# Editing a nanobody against a folate pathway enzyme

The surface this nanobody covers is made largely of loops, rich in prolines and tyrosines, with acidic and hydrophobic side chains on the neighboring strands and helices. It belongs to 2-amino-4-hydroxy-6-hydroxymethyldihydropteridine diphosphokinase from Candidatus Hakubella thermalkaliphila. All structures here are modeled, and every effect on binding is a prediction drawn from them, with nothing measured.

Target: MAKADREWCGYMAEVYIGLGSNMGDRENYLRRAVAELASRPGVRLLTCSSIYETSPVSPVEQGNYLNMVARIACDLVPLELLTVCEEIEELLGRKETPYVPLGPRPIDLDILLWEDLIYQSPELTIPHPYLTVRRFVLIPLLEIDKNLRLPGGDLLKSYLSELSLDDKVEFYANYDWVSIAHAP

Starting binder: EVQLQASGGGLVQAGGSLRLSCAASGRTFNINIMAWFRQAPGKEREFVTAIDWKGGNTSYTDSVKGRFTISRDNAKNTVYLEMNSLKPEDTAVYYCATYEFPGGRPSSLGLGANYWGQGTQVTVSS

Folding the sequences together gives this model.
């Protein structure tokens, strides 16, 4: 009983995915990305944050982002989930939209946090290196779980309180993404 | 620990051409993007052009499209900016910069570490 419960819990980890769009129909890109993610084998959508409108972090003049965070249950290994994220980005527009260095993008998916996992490879670092230095990441993360911690035990809210308020991070919309993602 | 050396600036008459180069040295294997910026007297530094190191895709600010061309030589860790049909408005100190992304991929979370070179002066006389 307890051993089977622990194996199942260890088989399905809770993972946080950052989603962002600042090109085209930004809200529609987010909706399609969440739906694609939720449909993938080994991934179950648990909850999503509100959507926030945020300032781009780039030297190239471009439009504001819509940013959000999804919490998923996942039985994939880190590089497999990265592949899923990359496939969704390709499917939704990166292939048909010319890549512009430093410019706007239709959709980005980023692995932010994976329970207490510390993972490092040339392709992927978990927790995400910019997790604690971006208000537009921390705000939706802490909307989902205000007591969220880094693998070392530090509270994420402590990092948010230390960041400058110069960047725009404004509430945009809130949807029931779990119901929307599973709609026929 | 990436060092950038920009060169090739000078004085040129309107309608003329110049070629800038920016050589990278030190720990260069993590470079994802190289870019040119410029700063005119009394103005803020502005983006001019960028090239992604791996795929060779380019971007340009509108005012230089069709006149400026960025290119790269990965073997020499060098980018070039070919500037044609120069206008007095192009007068500025030109700076090169490098950008690295976590995991080598673009992200809405923004840019990684960046490094800046010394500028090179371009003066376009009428």

Numbering runs sequentially along each chain, without an antibody numbering scheme. At the start, the binder's CDR3 reaches from the target's E89 and D110 to its H128 and Y130. CDR1 and CDR2 meet the target's Y99–L102 loop, while framework residues F37 and F47 rest on target P59. Each step edits the running best and is compared with it.

## Step 1: I51R, D52E, L109M and G112D

Together, I51R, D52E, L109M and G112D are predicted to strengthen binding, and all are carried forward. In CDR3, M109 keeps leucine's contacts, including target L112, Y130 and V137, while D112 grazes target R134. In CDR2, E52 holds target Y99 but lets go of P101, and R51 has no steady partner. No single edit can take the credit.

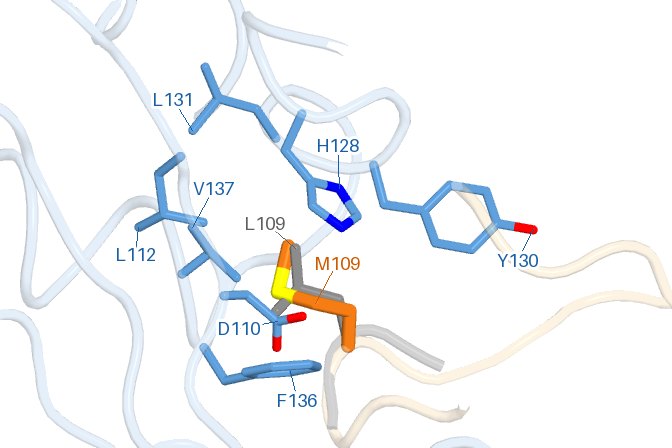
L109M near target L112, H128, Y130 and V137, with the old side chain gray, the new one orange and target residues blue. Throughout, dashed lines are the polar contacts of just the one model drawn; the text follows the consensus of the predictions, so the two can differ.

## Step 2: I33E, E52A, G103R and S107G

I33E, E52A, G103R and S107G are expected to leave the binder holding the target far less tightly. The model cannot place this variant reliably, so there are no new contacts to read. Previously, binder I33 and E52 lay against the target's Y99–L102 loop and S107 hydrogen-bonded to target D110. Any of the edits could be responsible.

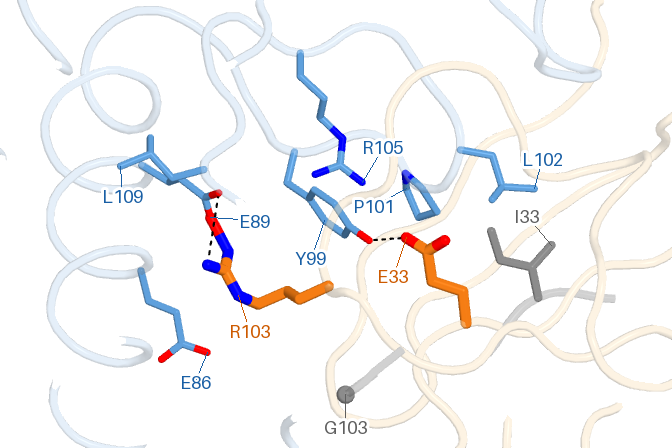
I33E and G103R with target E86, E89, Y99, P101 and L102.

## Step 3: R105I

Carrying R105I, the binder is impaired in predicted binding. This CDR3 arginine forms a salt bridge with target E89 and a hydrogen bond to the backbone of target L109. Isoleucine still touches target L82 and E86 but can make neither bond, suggesting that this acidic patch prefers a positive charge.

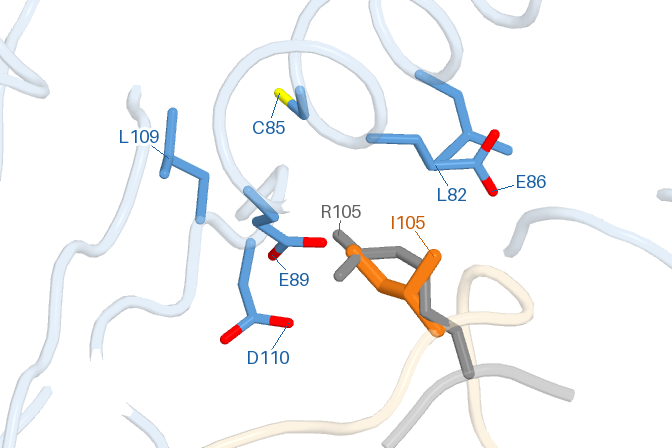
R105I beside target L82, E86, E89 and L109.

## Step 4: M109N

The M109N variant is predicted to bind much more weakly than the running best. Methionine nestles among target L112, H128, Y130 and V137. Asparagine instead hydrogen-bonds to target T54 and N67, and the whole pose shifts. A short polar side chain seems a poor fit for the methionine's largely hydrophobic site.

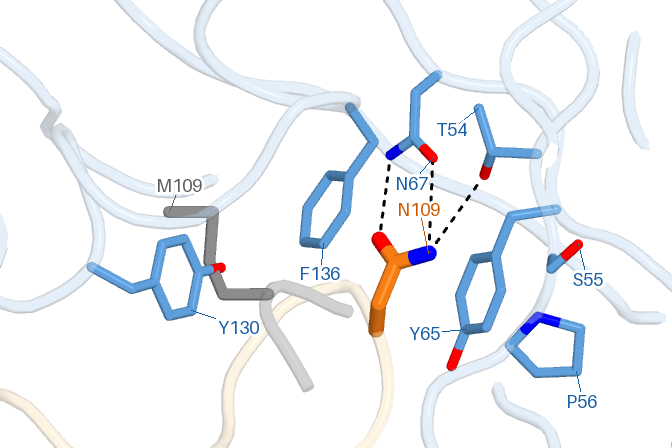
M109N with target T54, Y65, N67, Y130 and F136.

## Step 5: S107Y

With S107Y installed, the design is expected to be an inferior binder. The CDR3 serine's hydrogen bond to target D110 gives way to a ring lying against target H128 and P129. Binder P106 and S108 also lose contacts, so the extra bulk may displace the loop.

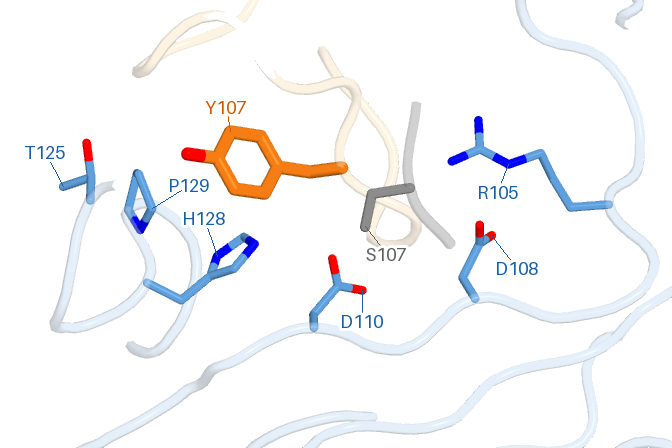
S107Y near target D110, H128 and P129.

## Step 6: L111F

L111F in CDR3 strengthens predicted binding and joins the running best. The backbone hydrogen bond with target V57 remains, while the side chain leaves target Y130 for S58, L102 and R105. The broader ring may bridge these target loops better, enough to outweigh losing binder S107's hydrogen bond to target D110.

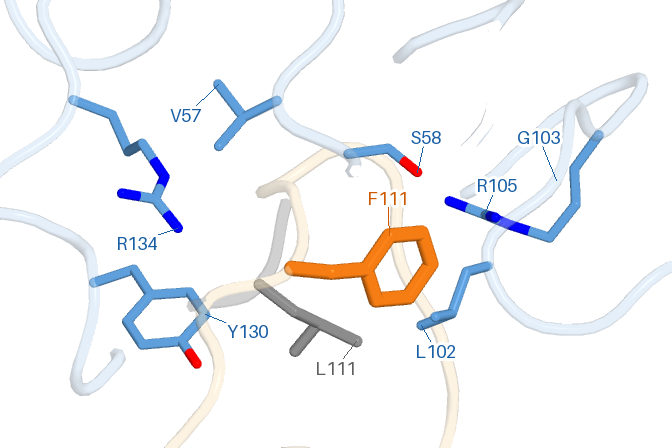
L111F among target V57, S58, L102, R105 and Y130.

## Step 7: G103I

G103I is predicted to loosen the binder's grip. This CDR3 glycine only brushes target P122–L124, whereas isoleucine sits against target H128 and P129. Its neighbors fare less well, with binder P102 losing target H128 and F101 losing target L102. The loop may need glycine's small size or backbone freedom here.

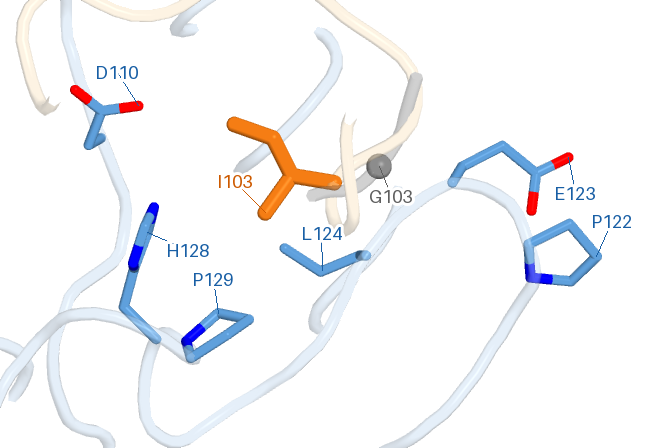
G103I near target P122, E123, L124, H128 and P129.

## Step 8: I33V

Carrying I33V, the binder improves in modeled binding and becomes the running best. The smaller CDR1 side chain keeps target L102 and gives up P101. Farther away, binder S107 regains its hydrogen bond to target D110, while binder R105 loses a salt bridge there. Trimming may let the binder settle better, though the contacts give no clear explanation.

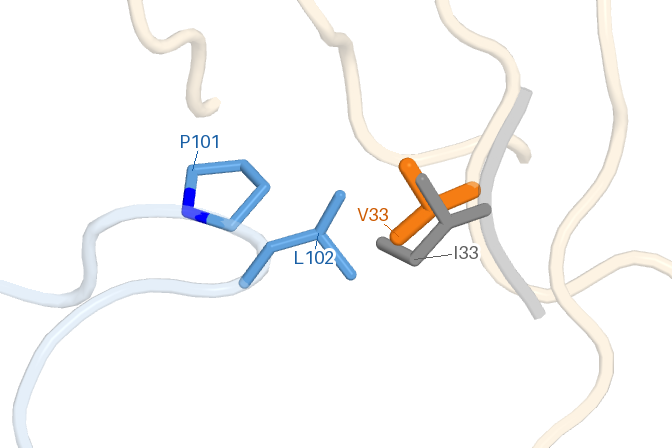
I33V beside target P101 and L102.

## Step 9: G110R

The G110R variant is predicted to show weaker binding than the running best. Where the CDR3 glycine made only glancing contact, arginine hydrogen-bonds to target T54, S55 and N67 and lies against Y65 and F136. Yet binder Y99, P102 and S107 each lose a contact. Accommodating a large charged group may cost more than its new bonds repay.

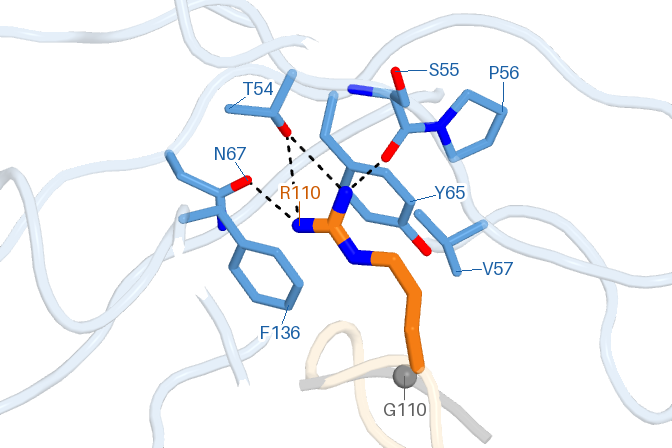
G110R with target T54, S55, Y65, N67 and F136.

## Step 10: P102T

With P102T in place, the design is predicted to be a far poorer binder. The CDR3 proline rests on target H128, P129 and Y130, while threonine merely skims T125 and P129. Binder F111 also loses its hold on target V57, S58 and L102. Proline's rigid ring likely supplies both a contact surface and the loop's shape.

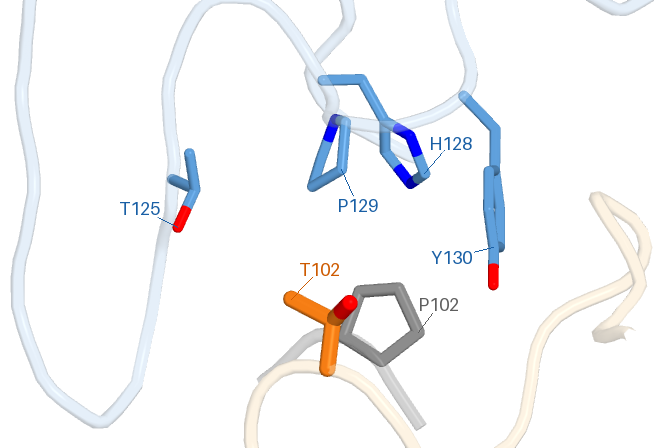
P102T near target T125, H128, P129 and Y130.

## Step 11: R51F

R51F in CDR2 is computed to weaken binding. Arginine has no lasting target contact, and phenylalanine hardly reaches target P101. The effect may be indirect, since binder P102, over in CDR3, comes away from target H128 and P129.

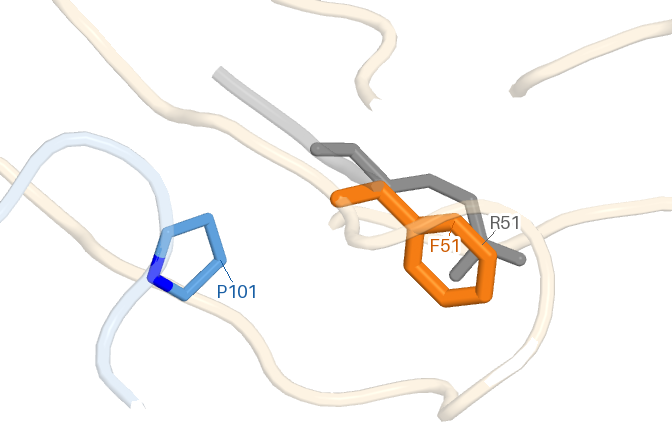
R51F near target P101.

## Step 12: N57T

N57T is expected to leave the nanobody binding less tightly. The CDR2 asparagine touches both target Y99 and P101, but threonine keeps only P101. Binder S59 picks up target V100, apparently too little to make up for losing the tyrosine.

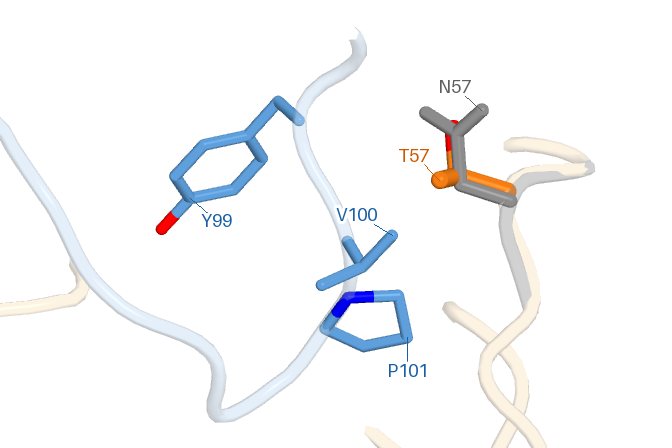
N57T beside target Y99, V100 and P101.

## Step 13: S107E

Carrying S107E, the binder falls behind the running best in predicted binding. Glutamate gains a hydrogen bond to target H128, but it replaces serine's bond to target D110 with a negative charge close to that aspartate. Repulsion is plausible, and the tyrosine result suggests that size matters here too.

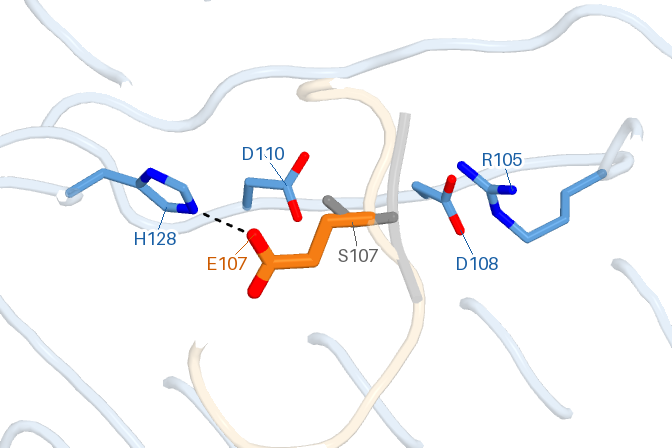
S107E near target D108, D110 and H128.

## Step 14: M109N

The M109N variant, now built on a running best that includes F111 and V33, is predicted to bind far more weakly. Asparagine again leaves the hydrophobic site for target T54 and N67, adding backbone hydrogen bonds along target S55, V57 and S58. These polar contacts appear unable to replace methionine's packing.

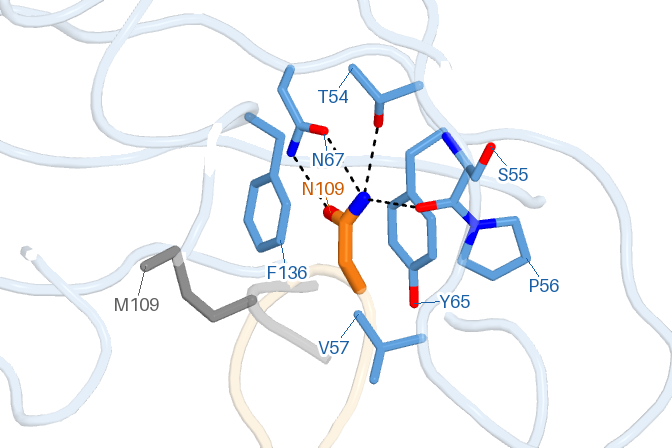
M109N with target T54, S55, V57 and N67, the old binder laid onto the new pose.

## Step 15: E52P, G103S, S107N and F111Y

With E52P, G103S, S107N and F111Y installed, the design is expected to prove a much inferior binder. P52 trades target Y99 for P101, and N107 touches target D110 without serine's hydrogen bond. S103 remains peripheral, and Y111 keeps phenylalanine's contacts. The loss cannot be assigned to any one edit.

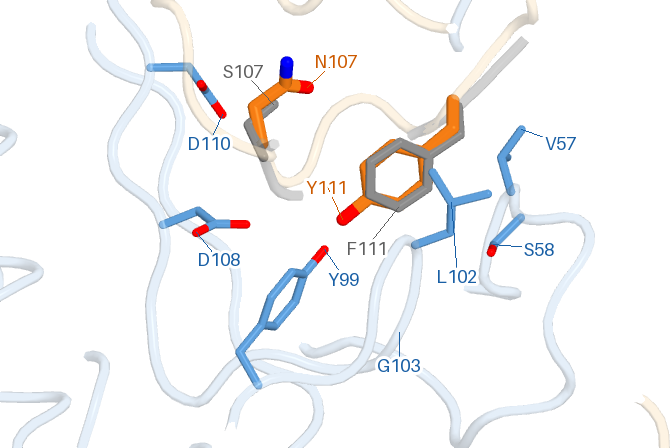
F111Y and S107N with target V57, S58, L102, D108 and D110.

## Step 16: F29D

F29D in CDR1 strengthens predicted binding and is carried forward. Neither phenylalanine nor aspartate makes steady contact with the target, so the contacts do not explain the gain.

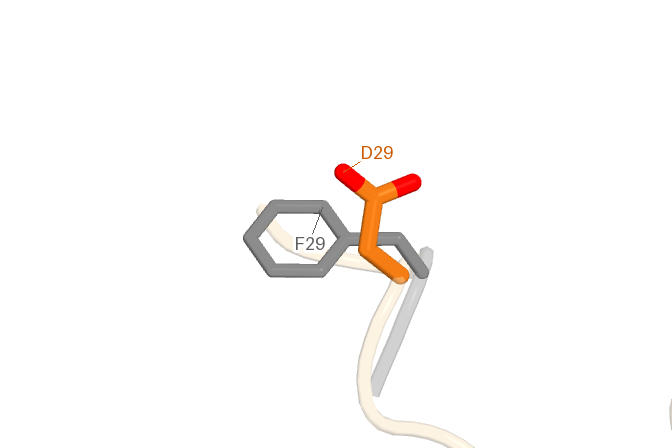
F29D, with no target residue close enough to be drawn.

## Step 17: F111L

F111L is predicted to leave the binder holding on much less tightly. Leucine keeps the backbone bond with target V57 but abandons S58 and L102 for Y130. This reverses step 6 and supports the idea that the ring's reach matters.

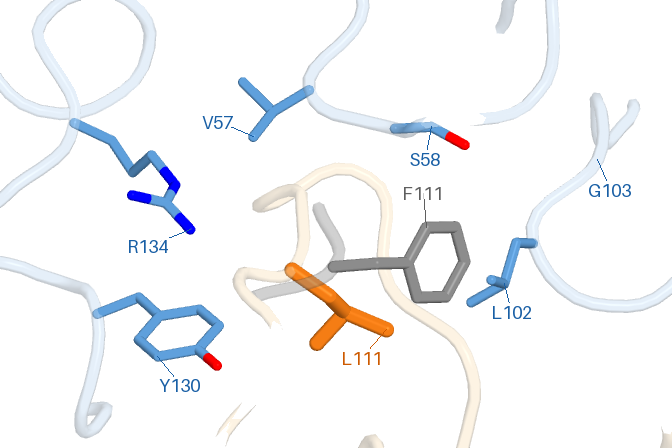
F111L among target V57, S58, L102 and Y130.

## The overall best design

The best design comes from step 16 and carries F29D, I33V, I51R, D52E, L109M, L111F and G112D. It is predicted to bind far better than the start, with a confidently modeled interface in which binder D112 now forms a salt bridge with target R134.

Final binder: EVQLQASGGGLVQAGGSLRLSCAASGRTDNINVMAWFRQAPGKEREFVTAREWKGGNTSYTDSVKGRFTISRDNAKNTVYLEMNSLKPEDTAVYYCATYEFPGGRPSSMGFDANYWGQGTQVTVSS

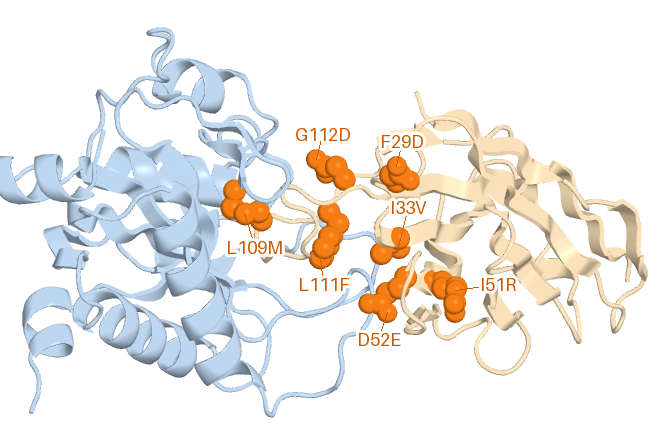
The final complex, with the target pale blue, the binder pale orange and side chains that differ from the start as orange spheres.

## What this target wants from a binder

The predictions favor an interface led by CDR3, with hydrophobic side chains in specific places: methionine at binder position 109 against target L112, Y130 and V137, phenylalanine at 111 against target S58 and L102, and proline at 102 on target H128–Y130. For the acidic patches, they favor arginine at binder 105, facing target E86 and E89, and a small serine at 107, beside target D110.

Outside CDR3, the models prefer valine at binder 33 against target L102 and asparagine at 57 against target Y99 and P101. They also favor binder D29 and R51, though neither has a steady partner.

The changes to avoid, on these predictions, are a short polar residue at binder 109, loss of the ring at 102 or 111, loss of charge at 105, bulk or negative charge at 107, and large side chains in place of the glycines at 103 and 110. New contacts often come at the expense of existing ones, so judge each edit by what happens across the whole interface.